# Side-chain changes in a minibinder against HPr

The binder covers a mostly helical face of the bacterial phosphocarrier protein HPr, where exposed hydrophobic side chains lie among polar and basic ones, with a strand along one edge.

The target sequence is MIEMEVTIQREDGFHARPASEFVKIANKYRSTIYIKRNEKLISGKSILNLMSLALGKGEKLALSIDGEDEEQALEELLGIL

The starting binder is SSRADLYRMDPDDLQKMDPEVKAKFEDELMAALEQGGPAGEAQEERIMRRFRAIYDANVARHRREQQQQ

The two are predicted to dock like this:
Amino acid sequence: MIEMEVTIQREDGFHARPASEFVKIANKYRSTIYIKRNEKLISGKSILNLMSLALGKGEKLALSIDGEDEEQALEELLGIL
Amino acid sequence: SSRADLYRMDPDDLQKMDPEVKAKFEDELMAALEQGGPAGEAQEERIMRRFRAIYDANVARHRREQQQQ
């Protein structure tokens, strides 16, 4: 299991388009992928839930990834944040 | 812009929605976002306005049910 905090680097933040890229990547992997917010887990494979986060550049995204391909998933997800 | 307001949703309220309705809208949204460009952006907005109406109605219904307890 991997847990880490990522600072959003994109100028456009983490809105609909970056969130869709995240979902596309997340669906490629068998790992369970969650976003931690306010001590709750939000599915990283749900575009509607991700868009509701409304994170801007410089805000932090708390990832939780658990599975056999968790390191590969993390590497690719980091590339689009 | 009021476009940002279309996406302002509470995850707890989203969780209460019919999973089949959510899945259909998520599929439509992913397709519009993959299309991109002005046409994709217009389709994304149309989809979100339809979904938002259902989301708002669902929130209002659940608030009434809670007030009756």

The face includes the target's helical stretches from A16 to K24 and from I47 to L53, the loop residue S46, and the strand residues K40 and I42. All structures and outcomes here are predicted by a model, and none has been checked by experiment. Each candidate is compared with the working design, the best so far, which is initially the starting binder. Every change is in the binder, and HPr residues are identified as the target's.

## P11S/L33Y/F51I

P11 packs on target I42, and F51 on target L48. L33 lies against target A16, S20 and I47, with a backbone hydrogen bond to target R17. When all three are replaced, predicted binding gets much worse.

S11 only grazes the target, Y33 shifts to target R17, S20 and E21, and I51 still meets target L48. Lost hydrophobic packing at 11 and 33 may contribute.

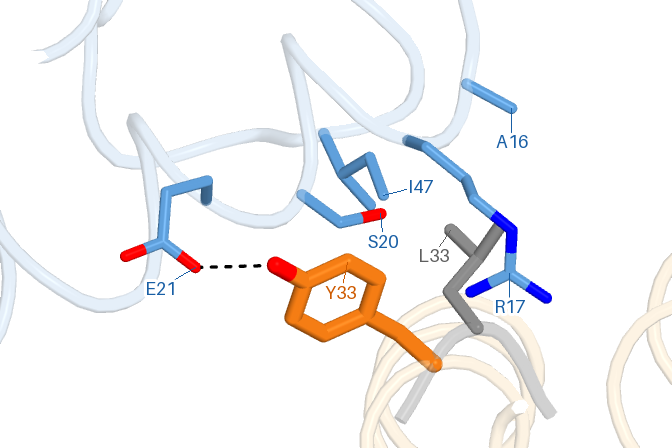
L33Y beside target A16, R17, S20, E21 and I47, with the old side chain gray, the new one orange and target residues blue. Here and below, any dashes link polar atoms that lie close in one sampled model; the text follows the consensus of the predictions, so the two can differ.

## E26L/L33M

E26 hydrogen-bonds to target S46 and the backbone of target L48, and packs along target S46 to L48. L33 covers target A16, S20 and I47. Predicted binding moves sharply downward.

The model cannot place this binder reliably. Leucine cannot make the glutamate's hydrogen bonds, a likely cause, although L33M may share responsibility.

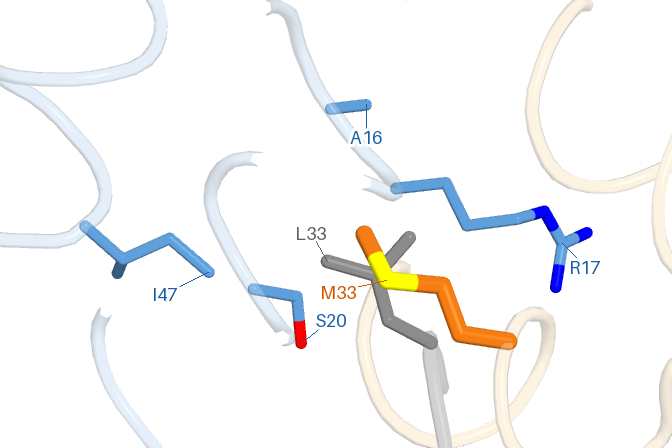
L33M with target A16, R17, S20 and I47.

## M9I/K22V

M9, in a loop, brushes target L48 and S52, while K22 rests on target L48. Predicted affinity stays about level with the working design.

I9 packs on target S52, but V22 hardly reaches target L48, so a gain and a loss may cancel. Neither change is kept.

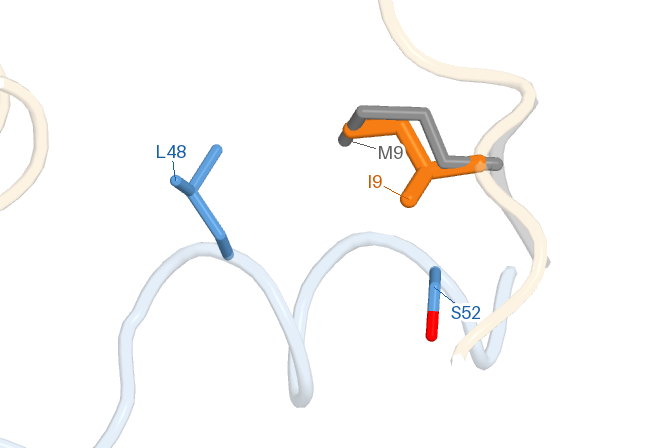
M9I with target L48 and S52.

## K22R/E26L

K22 packs on target L48, next to the hydrogen bonds from E26 to target S46 and L48. With this pair in place, the binder is expected to bind far more weakly.

Again no dependable pose emerges. Both candidates with this result share E26L, which suggests that leucine is the problem.

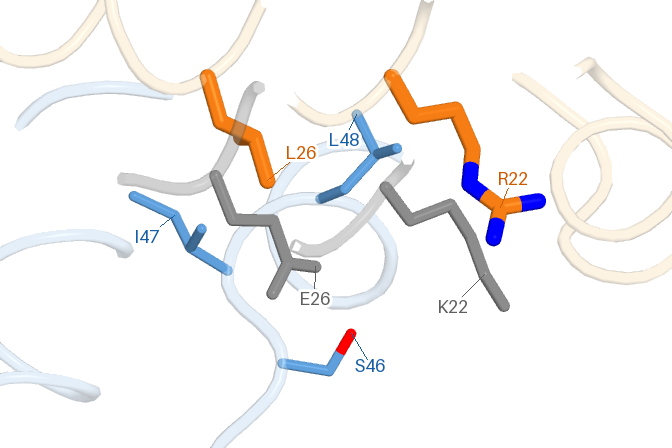
E26L and K22R with target S46, I47 and L48.

## Y7T/L14T

Y7 packs on target M51, and L14 on target N49. With threonine at both positions, predicted binding gets worse.

T7 only skims target M51 and S52. T14 gains a hydrogen bond to target N49, which apparently does not repay the loss of larger packing surfaces.

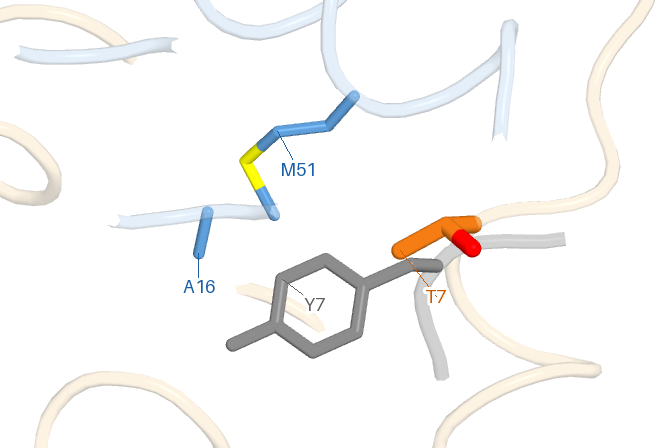
Y7T with target A16 and M51.

## M9I/D10S

M9 lightly touches target L48 and S52, and its loop neighbor D10 has no stable contact. The direction of predicted binding is upward, and this becomes the working design.

I9 and P11 now pack on target S52, while S10 makes no lasting contact. M9I brought no net gain alongside K22V, so the benefit may involve D10S, perhaps through the loop's shape.

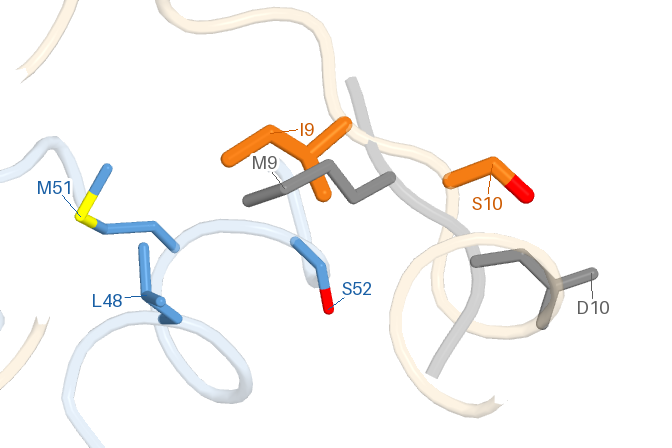
M9I and D10S with target L48, M51 and S52.

## Y7N/M30F

Here Y7 contacts target A16 and M51, and M30 lies across target S20, V23 and I47. Predicted affinity falls far below that of the working design.

N7 loses hold of the target, F30 trades target S20 for target K24, and the salt bridge from binder D12 to target K40 disappears. Losing one ring and adding another may unsettle the fit.

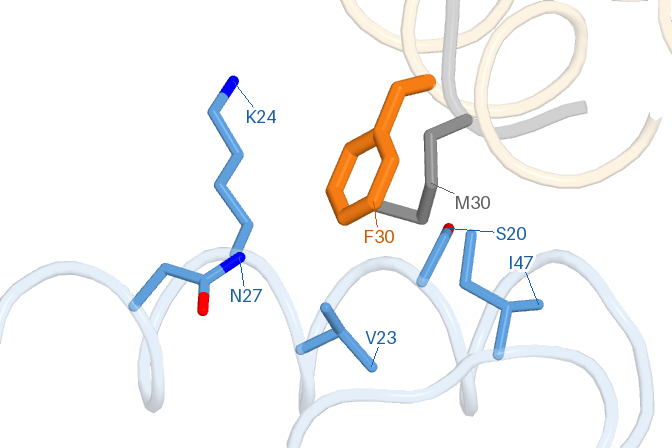
M30F with target S20, V23, K24, N27 and I47.

## L33G/M48I

L33 packs on target A16, R17 and S20, and binder M48 on target M51. The changed binder is expected to bind much less well.

Its placement is too uncertain to assign contacts. Glycine removes a packing side chain and tends to destabilize helices, though M48I could also matter.

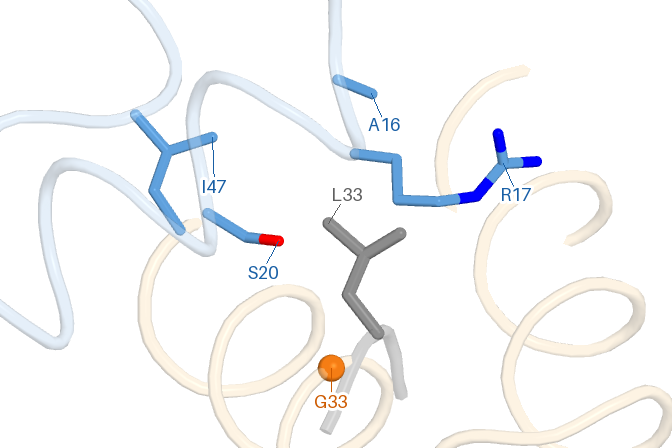
L33G with target A16, R17, S20 and I47.

## Y7R/L14Q

Y7 rests on target A16 and M51, and L14 on target L48 and N49. With these changes, predicted binding gets far worse.

Q14 retains both contacts and adds a hydrogen bond to the backbone of target L48, whereas R7 finds no stable partner. Loss of the tyrosine's packing is the likelier explanation.

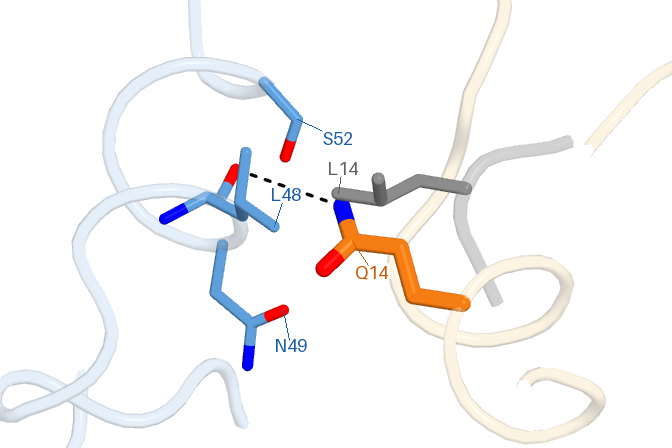
L14Q with target L48, N49 and S52.

## E26A/F51H

E26 hydrogen-bonds to target S46 and L48, and F51 packs on target L48. Predicted binding turns steeply downward.

A26 keeps only packing on target L48, and H51 has no persistent contact. New packing by binder K22 and F25 seems unable to offset these losses.

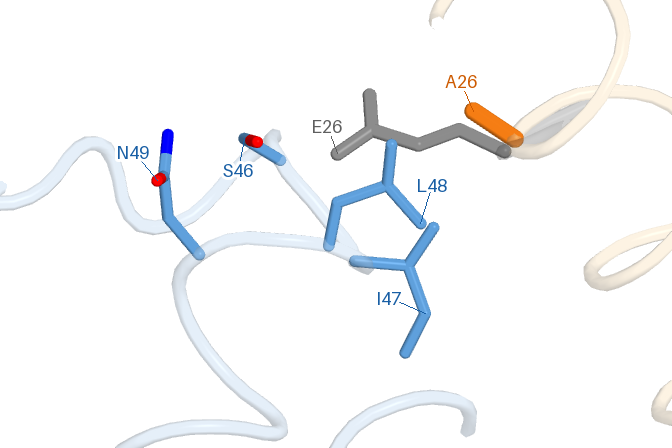
E26A with target S46, I47, L48 and N49.

## K22V/E26D/N58S

K22 now only brushes target L48 and N49, E26 holds target S46 to L48, and N58 has no stable contact. Predicted affinity improves over the working design, and all three changes are carried forward.

D26 keeps the glutamate's hydrogen bonds and adds one to the backbone of target I47. V22 packs on target L48, and S58 remains uninvolved. Target I47 and L48 begin a helix, where free backbone NH groups suit a carboxylate. The shorter acid may fit better, although its effect is not isolated.

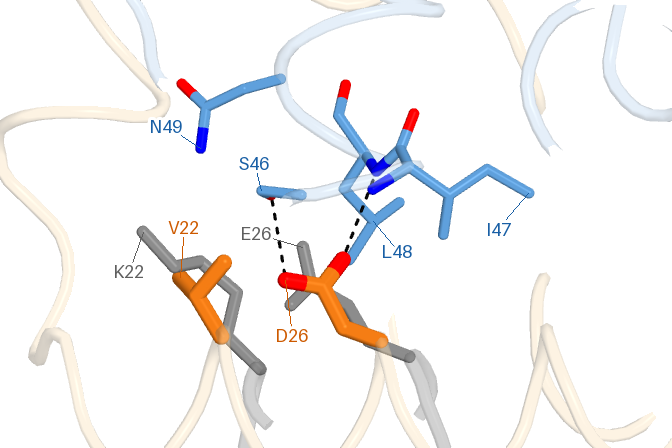
E26D and K22V with target S46, I47, L48 and N49.

## I9T/D26S/E34L

I9 packs on target S52, D26 hydrogen-bonds to target S46, I47 and L48, and E34 rests on target K24. With these replacements, the binder is expected to bind more weakly.

S26 loses the hydrogen bonds and T9 only grazes the target, while L34 still meets target K24. Serine probably cannot stand in for the carboxylate.

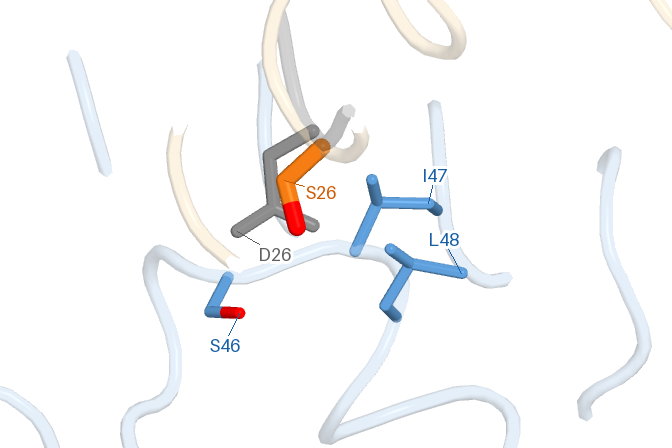
D26S with target S46, I47 and L48.

## D26N/E34M

D26 caps the target helix at S46 to L48, and E34 contacts target K24. Here, predicted binding gets much worse.

N26 preserves the hydrogen bonds but packs only on target L48. M34 makes no stable contact, and binder M30 loses target S20, K24 and I47. Hydrogen bonds alone appear insufficient, and either lost negative charge could matter.

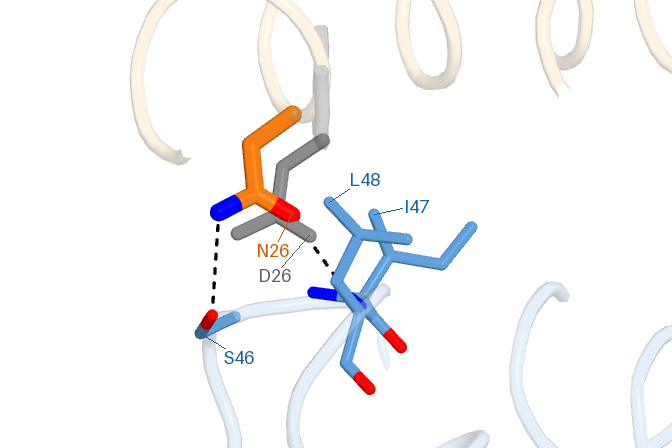
D26N with target S46, I47 and L48.

## D5A/K16T

D5, in the first helix, and K16, in the second, have no lasting contact with the target. Predicted binding moves upward, and this becomes the working design.

Neither new residue engages the target, so the contacts do not explain the gain.

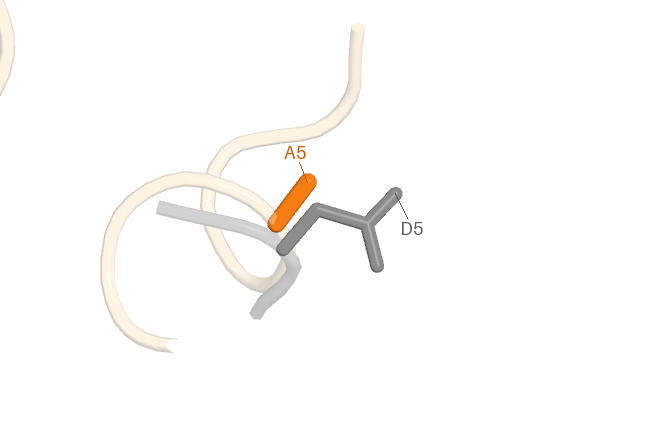
D5A, with no target residue close enough to draw.

## Y7V/E34R

Y7 packs on target M51, and E34 now just grazes target K24. Predicted affinity is greatly diminished relative to the working design.

Neither replacement holds a contact. Valine is hydrophobic but probably too short to reach target M51, and R34 may be repelled by target K24.

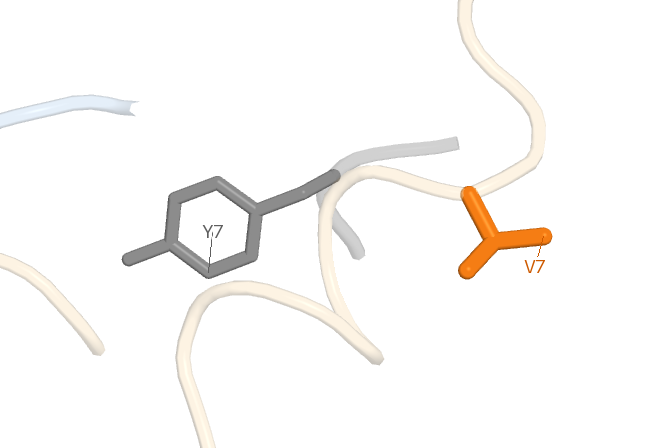
Y7V, with the old binder laid onto the new pose and no target residue close enough to draw.

## Q15A/A53R

Q15 brushes target K40, and A53 has no stable contact. With both changed, the binder is expected to bind about as well as before.

Neither A15 nor R53 engages the target, consistent with peripheral positions. The changes are not kept.

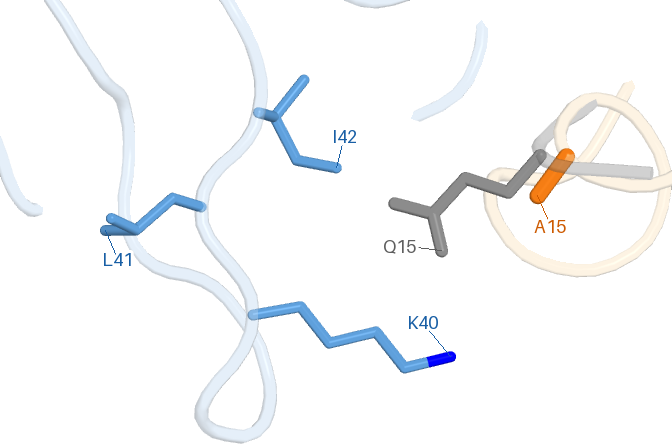
Q15A with target K40, L41 and I42.

## F25Y/L33M

F25 lightly touches target L48, and L33 packs on target A16 and S20. With this pair, predicted binding gets worse.

Y25 remains marginal, and M33 exchanges target A16 for target I47. Leucine may fit this patch better, or the new hydroxyl may disturb the binder's own packing.

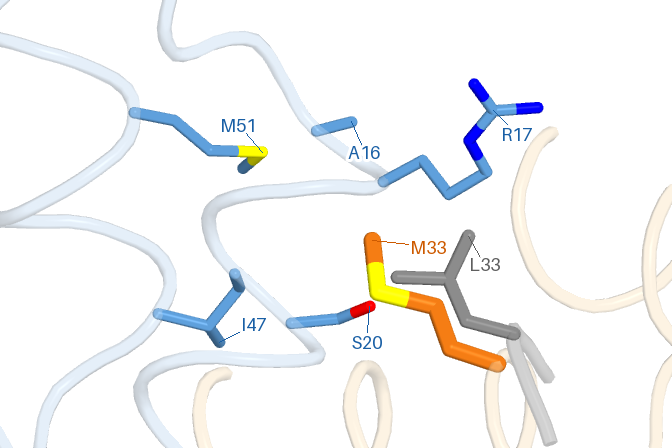
L33M with target A16, R17, S20, I47 and M51.

## Q35R/E41D/S58A

Q35, E41 and S58 all lack stable target contacts. Predicted binding shows no clear move in either direction.

The replacements also stay out of the interface, which probably explains the tolerance. The working design is unchanged.

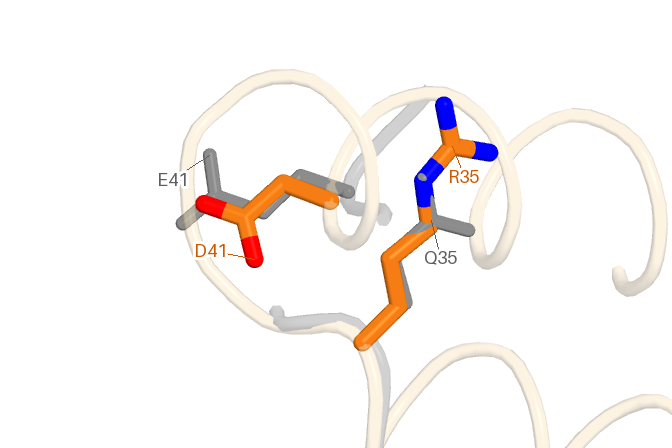
E41D and Q35R, with no target residue close enough to draw.

## P11E/E34F

P11 packs on target I42 and S52, and E34 skims target K24. Predicted affinity drops well below that of the working design.

E11 forms a salt bridge with target K40 and a backbone hydrogen bond with target S52, while F34 packs on target N27. However, binder D26 loses packing on target I47, and binder M30 on target S20. The new peripheral contacts may come at the expense of the central fit.

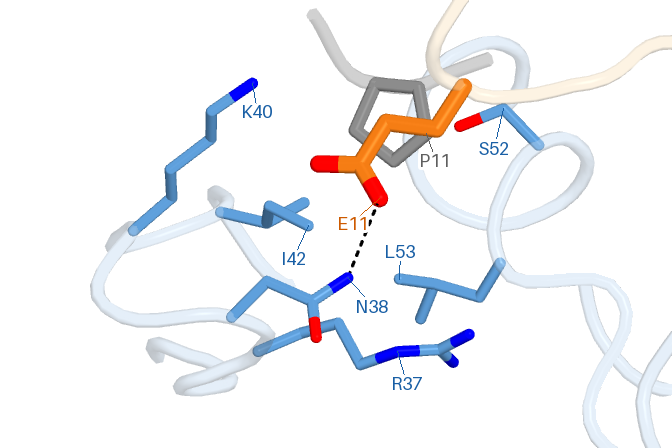
P11E with target R37, N38, K40, I42, S52 and L53.

## Final design

The best design carries D5A/M9I/D10S/K16T/K22V/E26D/N58S. It has a confidently modelled interface and is predicted to bind far better than the starting binder.

Its sequence is SSRAALYRISPDDLQTMDPEVVAKFDDELMAALEQGGPAGEAQEERIMRRFRAIYDASVARHRREQQQQ

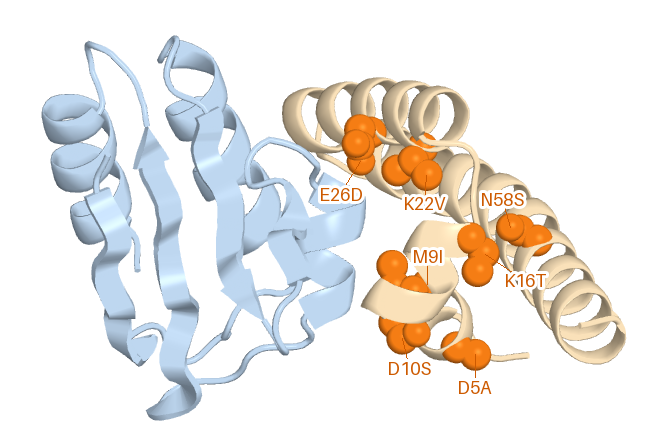
The final complex, with the target pale blue, the binder pale orange and side chains that differ from the start as orange spheres.

## What the predictions favor

The predictions favor a carboxylate at binder position 26, aspartate in the best design, facing target S46 and the backbone of target I47 and L48. Hydrophobic side chains surround it, with L14, V22, L29 and F51 on target L48, and M30 and L33 against the target helix bearing S20. Y7 supplies a large aromatic surface for target M51. At the edge, I9 packs on target S52, P11 on target I42 and S52, and D12 pairs with target K40.

The changes to avoid are neutral residues at 26 and smaller or charged residues at 7. Every candidate replacing P11, L14, M30, L33, E34 or F51 also loses predicted affinity, even when new hydrogen bonds or a salt bridge appear. Because changes always come in groups, these preferences are inferences. Positions without stable target contacts, such as 35, 41, 53 and 58, appear to offer the most freedom.